# Side-chain preferences of a minibinder against a glyoxalase-family protein

A tryptophan, next to a proline in a surface loop, was the landmark of the site studied here. The target was a glyoxalase/fosfomycin resistance/dioxygenase domain-containing protein from Pseudomonadota, and the binder was a 94-residue minibinder. All structures and binding effects below came from computation, not experiment.

Target sequence: MEYDLAGMDVLFVAGFGPITQPAAASREFYVSALGLPLKPMPGNEEYLLTEHDALGGVKHFALWPLAQAAHSCFDADIWPDYLPVPQAWIEFEVRDIDSATDVLKARGYRLLVDNRMEPWGQTVTRLLSPEGLLTGITVTPWLRGEKE

Starting binder: PAALLAERLASSSEEREALEQLEFLAERMQELEELIEMYEEEVEESGDGEDREEAKRKLRRAAREFKWARSFFQYMQQQLASEQERRREEEEEQ

Computed backbone of the complex, before any changes:
Amino acid sequence: MEYDLAGMDVLFVAGFGPITQPAAASREFYVSALGLPLKPMPGNEEYLLTEHDALGGVKHFALWPLAQAAHSCFDADIWPDYLPVPQAWIEFEVRDIDSATDVLKARGYRLLVDNRMEPWGQTVTRLLSPEGLLTGITVTPWLRGEKE
Amino acid sequence: PAALLAERLASSSEEREALEQLEFLAERMQELEELIEMYEEEVEESGDGEDREEAKRKLRRAAREFKWARSFFQYMQQQLASEQERRREEEEEQ
């Protein structure tokens, strides 16, 4: 049985990175100028991510195309014009996503994604932060291990 | 001695997690294939109108989700292969 101190129990940053539009400028900056060890994801080549353990200090760093974020949040090809366009995404892993999502709802936050299992096996709740970051609380099985 | 054993268990734990995720993704892809087939039949059997447009939307979503699950499956296979090679190299150095 897991104890939840406040219903929101953030464990670690699961990942973060820029939200990109399809432009050579982002690749030029992150790969060429910064030299980051980014590779295209197989079968989803617009999604660039770091290889396992290739970049210290992060569990998952990736360039996430805006169109794919729009698909994830709205099942849409284009980000809605009534919402700010996020420039970055960040995910906070939580102990219990049901409880954490309930905390966000109880505090009155507007959710873009409400406690949904993604096809890649991560469960997410997504919203925009006050800064306009595409923010997730997550349960990511392959990051949990035997720790906790 | 105890610290070395703990390091080997952690490395094995990472392989186990990858294998479990691969099995989950294979199962998920099978489920999505069944949904795609079901929605394809629904589109074919529906007359023009709201019901058919809803079925088409569901089909497009299932197909996209299948593509994303397959993509991550391939990614996890590459991660597992890289981890196994790294561990093999460490064993040869000892």
């Amino acid at each position: 049985m897991e104890y939840d101190l406040a219903g929101m129990d953030v464990l670690f940053v699961a990942g973060f990175g820029p939200i990109t539009q399809p432009a050579a400028a982002s690749r030029e900056f992150y790969v060429s100028a910064l030299g980051l060890p980014l590779k295209p994801m197989p079968g989803n080549e617009e999604y660039l991510l770091t290889e396992h353990d290739a970049l210290g200090g992060v569990k998952h760093f990736a360039l996430w195309p805006l169109a794919q974020a729009a698909h994830s949040c709205f099942d849409a090809d284009i980000w809605p014009d009534y919402l700010p366009v996020p420039q970055a995404w960040i995910e906070f892993e939580v102990r219990d996503i049901d409880s954490a999502t309930d905390v966000l709802k109880a505090r009155g936050y507007r959710l873009l994604v409400d406690n949904r299992m993604e096809p890649w096996g991560q469960t997410v709740t997504r919203l925009l932060s006050p800064e306009g970051l595409l923010t997730g609380i997550t349960v990511t099985p392959w990051l949990r291990g035997e720790k906790e | 001695p105890a610290a070395l054993l703990a390091e080997r268990l952690a490395s094995s734990s990472e392989e186990r997690e990858a294998l479990e995720q691969l099995e989950f993704l294979a199962e998920r892809m099978q489920e999505l294939e069944e949904l795609i087939e079901m929605y394809e039949e629904e589109v074919e059997e529906s007359g023009d109108g709201e019901d058919r447009e809803e079925a088409k939307r569901k089909l497009r979503r299932a197909a996209r989700e299948f593509k994303w699950a397959r993509s991550f499956f391939q990614y996890m296979q590459q991660q597992l292969a890289s981890e196994q090679e790294r561990r093999r190299e460490e064993e040869e150095e000892q």

The binder approached the site with two helices. Helix 1 placed Q21, F24 and L25 along the target's M117–G121 stretch and W142. Helix 2 presented W68, F72 and Y75 to a surface including target M41, L49, P119 and W120, while binder R61 and R64 formed salt bridges with target D75. Each step added mutations to the baseline, the best design so far.

## 1. E65Q + F72I + E83I

This variant ranked lower than the start and could not be placed reliably on the target. Binder F72 had rested against target M41, W120 and W142, E65 had touched target P119, and E83 had made no steady contact. A branched isoleucine may have filled the space between the tryptophans less well than a flat ring.

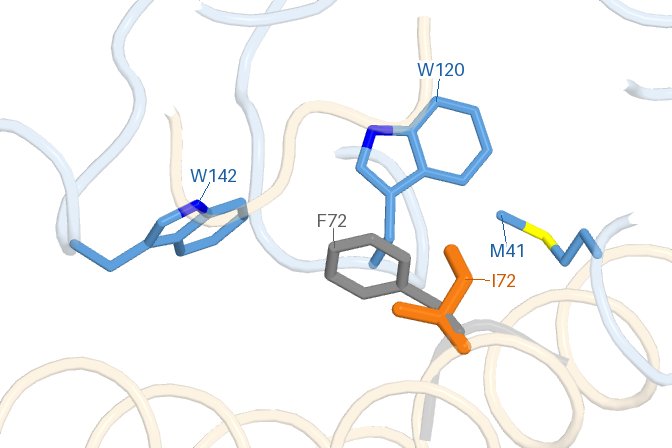
Binder F72I near target M41, W120 and W142, with the old side chain in gray, the new one in orange and target residues in blue. Only one of the repeated predictions is pictured each time, with dashes for its possible hydrogen bonds; the discussion ignores those that don't recur across predictions.

## 2. L25A + K67E + F72H

Predicted affinity fell sharply, and the binding position was uncertain. Binder L25 and F72 had both contacted target W120, whereas K67 had no stable partner. A shorter residue at 25 and a more polar ring at 72 plausibly removed hydrophobic cover from that tryptophan.

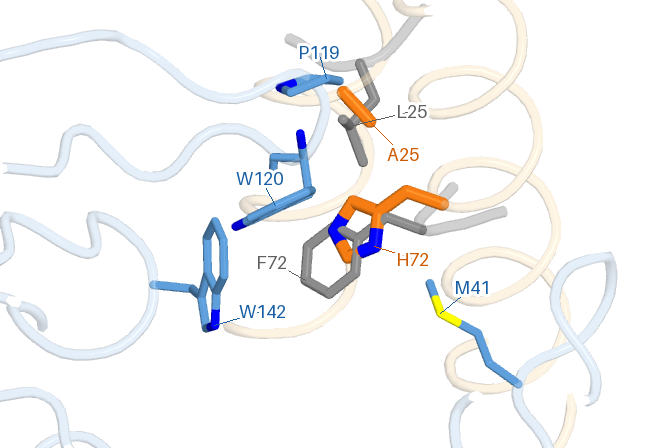
Binder F72H and L25A with target M41, P119, W120 and W142.

## 3. L25F + K67E + E83R

These mutations were predicted to weaken binding greatly, again leaving no dependable model of the complex. Only binder L25 had made a steady contact, with target W120, where phenylalanine may have been too bulky. The charge reversal K67E, shared with step 2, could also have contributed.

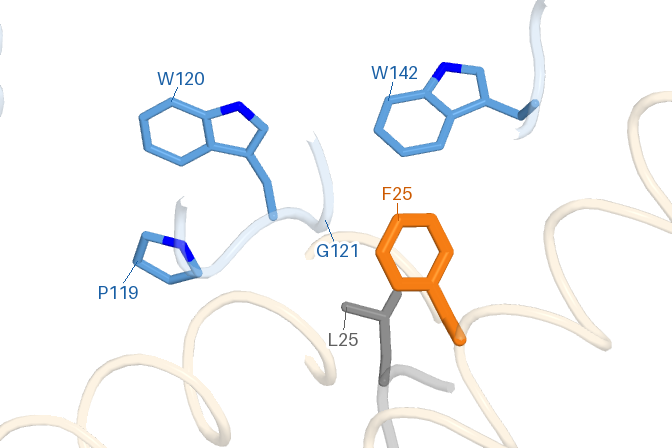
Binder L25F with target P119, W120, G121 and W142.

## 4. R64L + A69Y + Y75R

The design ranked much lower, with its placement unresolved. Leucine could not reproduce binder R64's salt bridge to target D75, tyrosine added bulk where A69 had met target P119, and arginine brought a charge where Y75 had lain on target M41 and L49. Any of these could have been responsible.

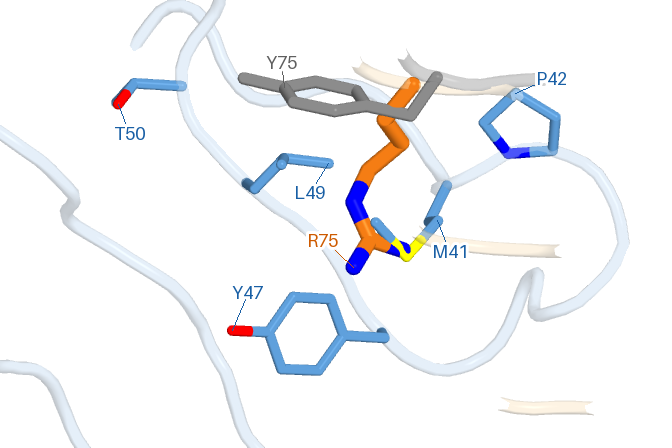
Binder Y75R, overlaid on the earlier design's pose, with target M41, P42, Y47, L49 and T50.

## 5. A69H + F72Y + Q79D

Predicted affinity was far lower, and no arrangement on the target was convincing. Histidine enlarged binder position 69 beside target P119, tyrosine added a hydroxyl to F72's largely nonpolar surroundings, and aspartate replaced Q79, which had hydrogen-bonded to the backbone of target H52. Crowding or an unpaired polar group may have been the cost.

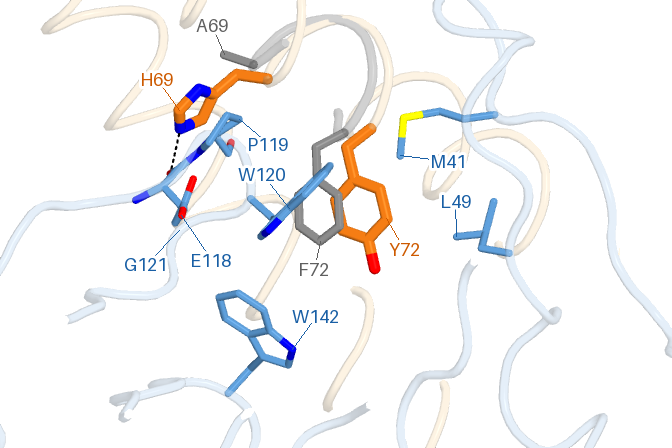
Binder F72Y and A69H with target M41, L49, E118–G121 and W142.

## 6. E14R + Q21T + L32Y

Predicted affinity rose, and this variant became the baseline. Binder E14 had only grazed target H52, but the longer R14 hydrogen-bonded to it and lay against both it and the acidic E146. Binder Y32 reached target P119, which L32 had not steadily done; aromatic rings often stack well on proline.

These gains apparently outweighed the losses. Binder T21 stayed against target W142 but lacked Q21's hydrogen bond to the W120 backbone, and binder R61 lost its salt bridge to target D75.

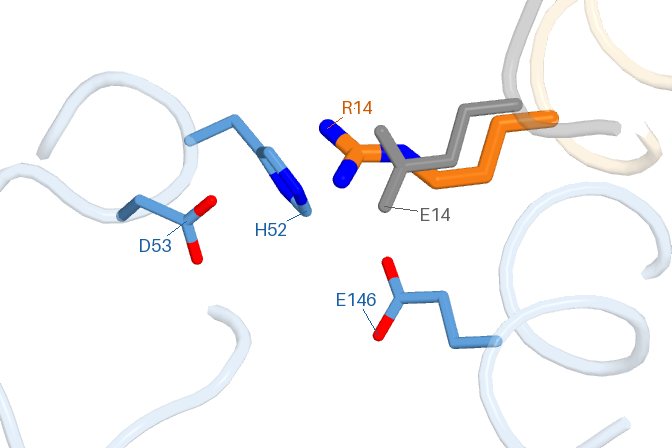
Binder E14R with target H52, D53 and E146.

## 7. E17M + A18I + F24M

This set was expected to enhance affinity and was carried forward, together with the step 6 mutations, as the new baseline. Binder position 17 exchanged a hydrogen bond to the backbone of target G145 for contact with W142, a natural partner for methionine. Binder M24 kept F24's contact with target G121 but not with M117, and position 18 still had no steady contact.

Elsewhere, binder Q79 gained a hydrogen bond to target E51. No single mutation could be credited.

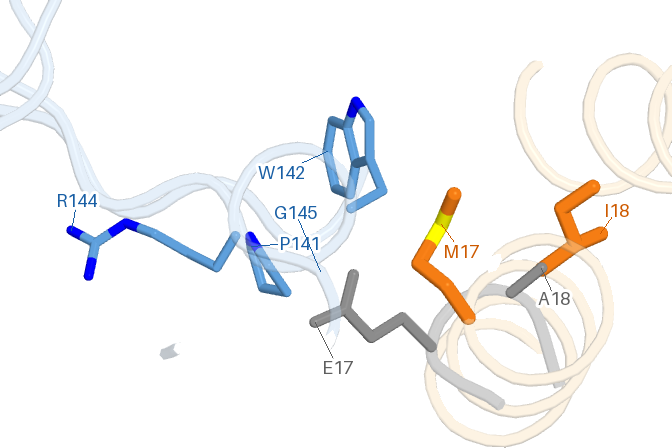
Binder E17M and A18I with target P141, W142, R144 and G145.

## 8. M17N + R28F + S71A

Predicted affinity was lower than the baseline's. Binder N17 left target W142 for a hydrogen bond to the R144 backbone. Binder F28 lay on target M117 and P119 as R28 had, but lacked its hydrogen bonds to the E118 and P119 backbone.

Binder A71 touched target M41 and G43 in place of S71's hydrogen bond to the P42 backbone, and binder Q74 and Y75 slipped off P42. The new contacts, including binder M76 on target W142, seemingly did not compensate.

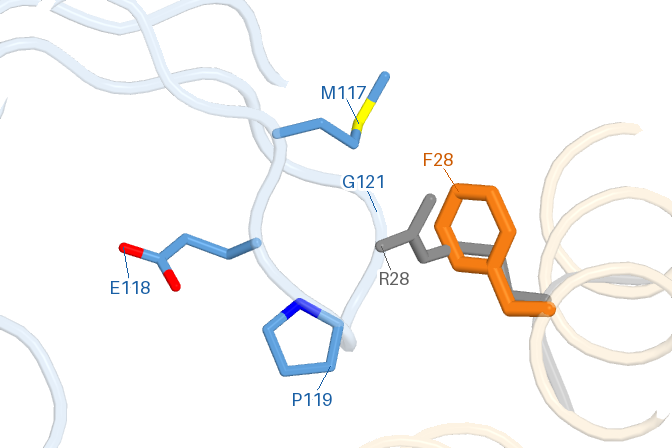
Binder R28F with target M117, E118, P119 and G121.

## 9. R28V + R64K + Y75R

The combination was expected to reduce affinity substantially and gave no trustworthy binding geometry. Valine could not supply binder R28's hydrogen bonds. Lysine kept the charge of binder R64 but lacked the broad guanidinium group suited to engaging target H71, D75 and D77 together. As in step 4, Y75R put a charge on a nonpolar target patch.

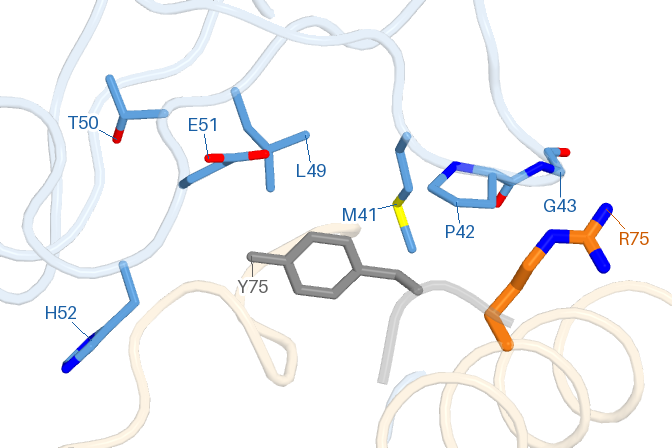
Binder Y75R with target M41–G43 and L49–H52.

## 10. L9I + A69L + Y75F

Predicted affinity dropped steeply. Binder position 9 remained away from the target, and L69 still met target P119. Binder F75 kept target P42 and L49 but traded M41 for E51. Meanwhile, binder W68 left target Q68, H71 and P119 for M41 and Y47. The larger residue at 69 may have displaced its neighbor, although losing the tyrosine hydroxyl could also have mattered.

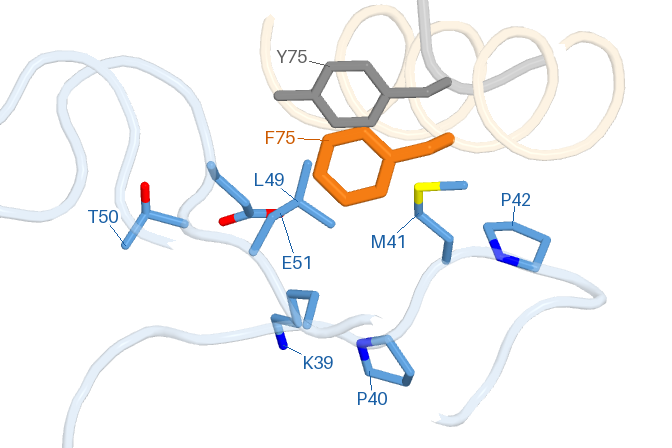
Binder Y75F with target K39–P42 and L49–E51.

## 11. R64W + S71A + Q78N

This design ranked below the baseline. Binder W64 lay against target H71, S72 and P119, but gave up arginine's hydrogen bond to H71 and salt bridges to D75 and D77. Binder A71 again lacked the hydrogen bond to the target P42 backbone, while position 78 still only brushed P42. Added nonpolar contact appeared to be a poor substitute for these polar interactions.

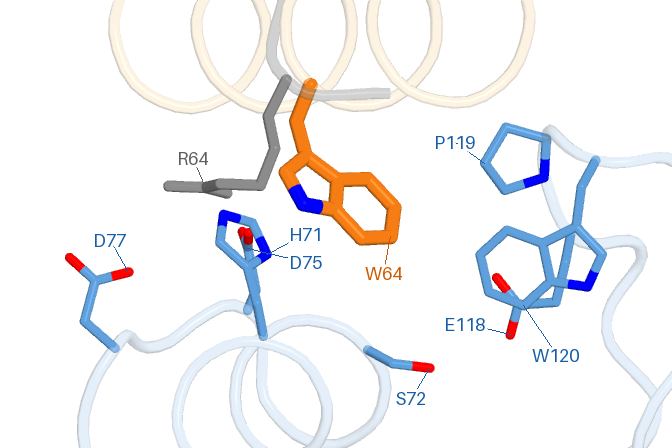
Binder R64W with target H71, S72, D75, D77 and E118–W120.

## 12. E65Y + A69S + Q74V

These changes were predicted to weaken binding. Binder positions 65 and 69 stayed on target P119, position 74 stayed on target P42, and S69 even added a hydrogen bond to the P119 backbone. However, binder R28 lost its hold on P119, and binder W68 left target Q68. The new residues may have competed with R28 for the proline.

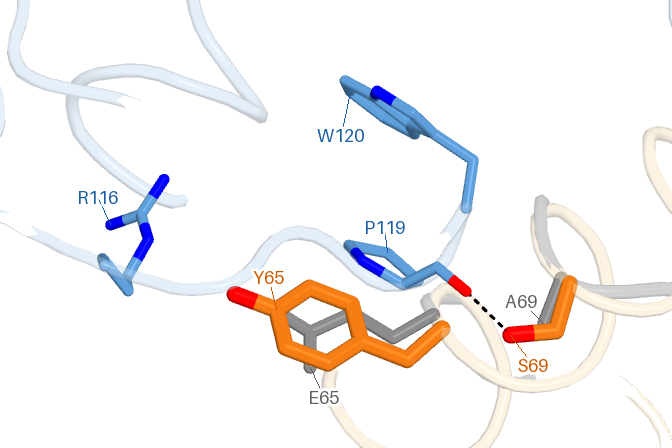
Binder E65Y and A69S with target R116, P119 and W120.

## 13. M24Y + L25I + S71F

Predicted affinity fell by a wide margin. Binder Y24 reached target M117 as well as G121, and I25 remained on target W120. Binder F71 spread over target M41, G43 and N44, forfeiting serine's hydrogen bond to P42.

Binder R28 lost target M117 and its hydrogen bonds to the E118 and P119 backbone, a possible cause of the decline. Ring size at 24 was not an obvious explanation, since the starting phenylalanine had also reached M117.

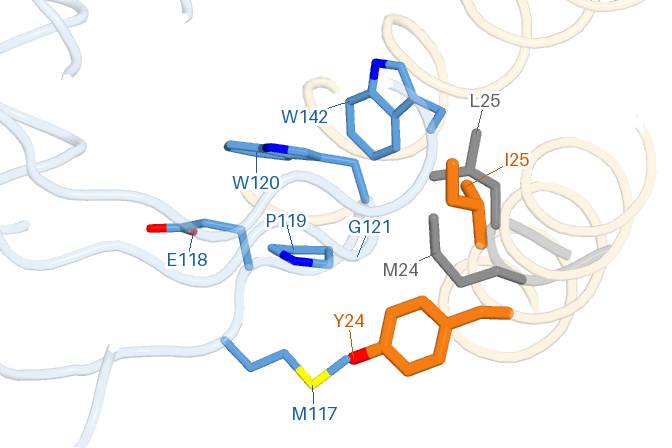
Binder M24Y and L25I with target M117–G121 and W142.

## 14. M24D + Q78P + Q79L

The variant ranked far lower. Binder D24 scarcely reached target G121, where methionine had packed, and L79 lost glutamine's hydrogen bond to target E51. Binder P78 made no steady contact and, lacking a backbone NH, may have distorted helix 2. The effects extended to binder R28, which lost its backbone hydrogen bonds to the target, and R14, which no longer packed against target H52.

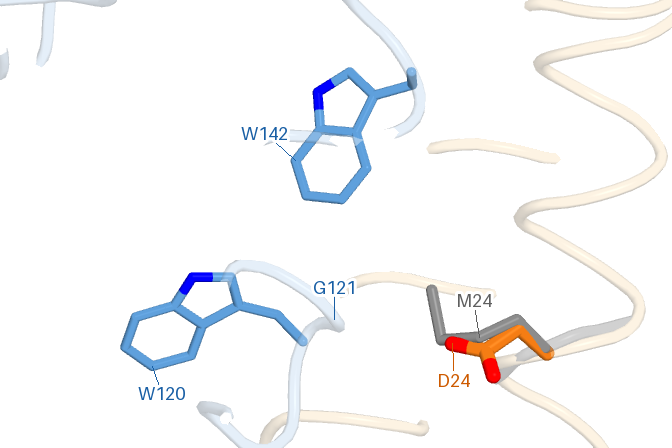
Binder M24D with target W120, G121 and W142.

## 15. R14N + R64Y + A69F

Predicted affinity was much lower, and the binder sat differently on the target. Binder N14 lost target H52. Binder Y64 touched target H71 and W120 without salt bridges to D75 and D77, while F69 remained on target P119. Removing the arginines and crowding the proline could each have favored the shift.

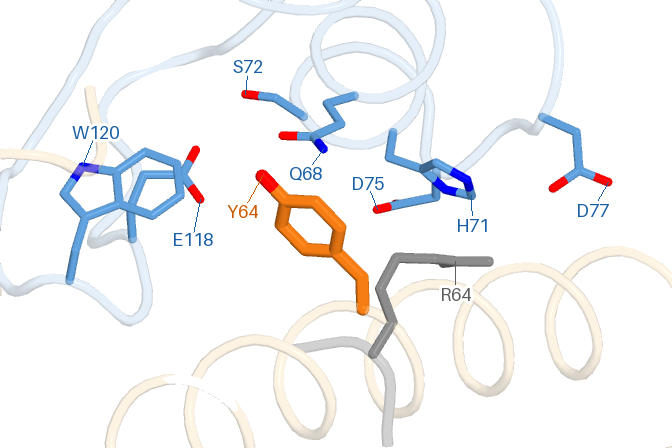
Binder R64Y with target Q68, H71, S72, D75, D77, E118 and W120.

## The best design and the target's preferences

The step 7 design, carrying E14R + E17M + A18I + Q21T + F24M + L32Y, was the best overall. It ranked far higher than the start, and its interface was predicted with confidence. All its mutations lay in helix 1.

Final binder: PAALLAERLASSSRERMILETLEMLAERMQEYEELIEMYEEEVEESGDGEDREEAKRKLRRAAREFKWARSFFQYMQQQLASEQERRREEEEEQ

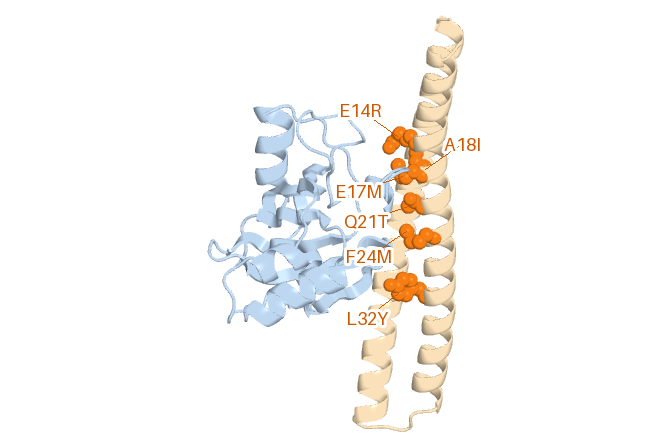
The final complex, with the target in pale blue, the binder in pale orange and side chains differing from the start as orange spheres.

Because mutations were always made in groups, the preferences at individual positions remained inferences. The predictions favored hydrophobic cover for the target's P119, W120 and W142, supplied by binder M17, L25, Y32, W68 and F72 and a small alanine at 69. They also favored binder M24 against target G121, and Y75 on target M41, P42 and L49.

Around this core, the predictions favored specific polar partners on the binder: R64 for target H71, D75 and D77, R28 for the E118–P119 backbone, R14 for H52, S71 for the P42 backbone and Q79 for E51.

The changes to avoid, as modelled, were replacing those arginines or S71, enlarging A69, exchanging L25, F72 or Y75 even for similar residues, and introducing a charge at 24 or a proline into helix 2. Extra nonpolar contact did not raise predicted affinity in variants that disturbed the polar contacts of binder R28 or R64.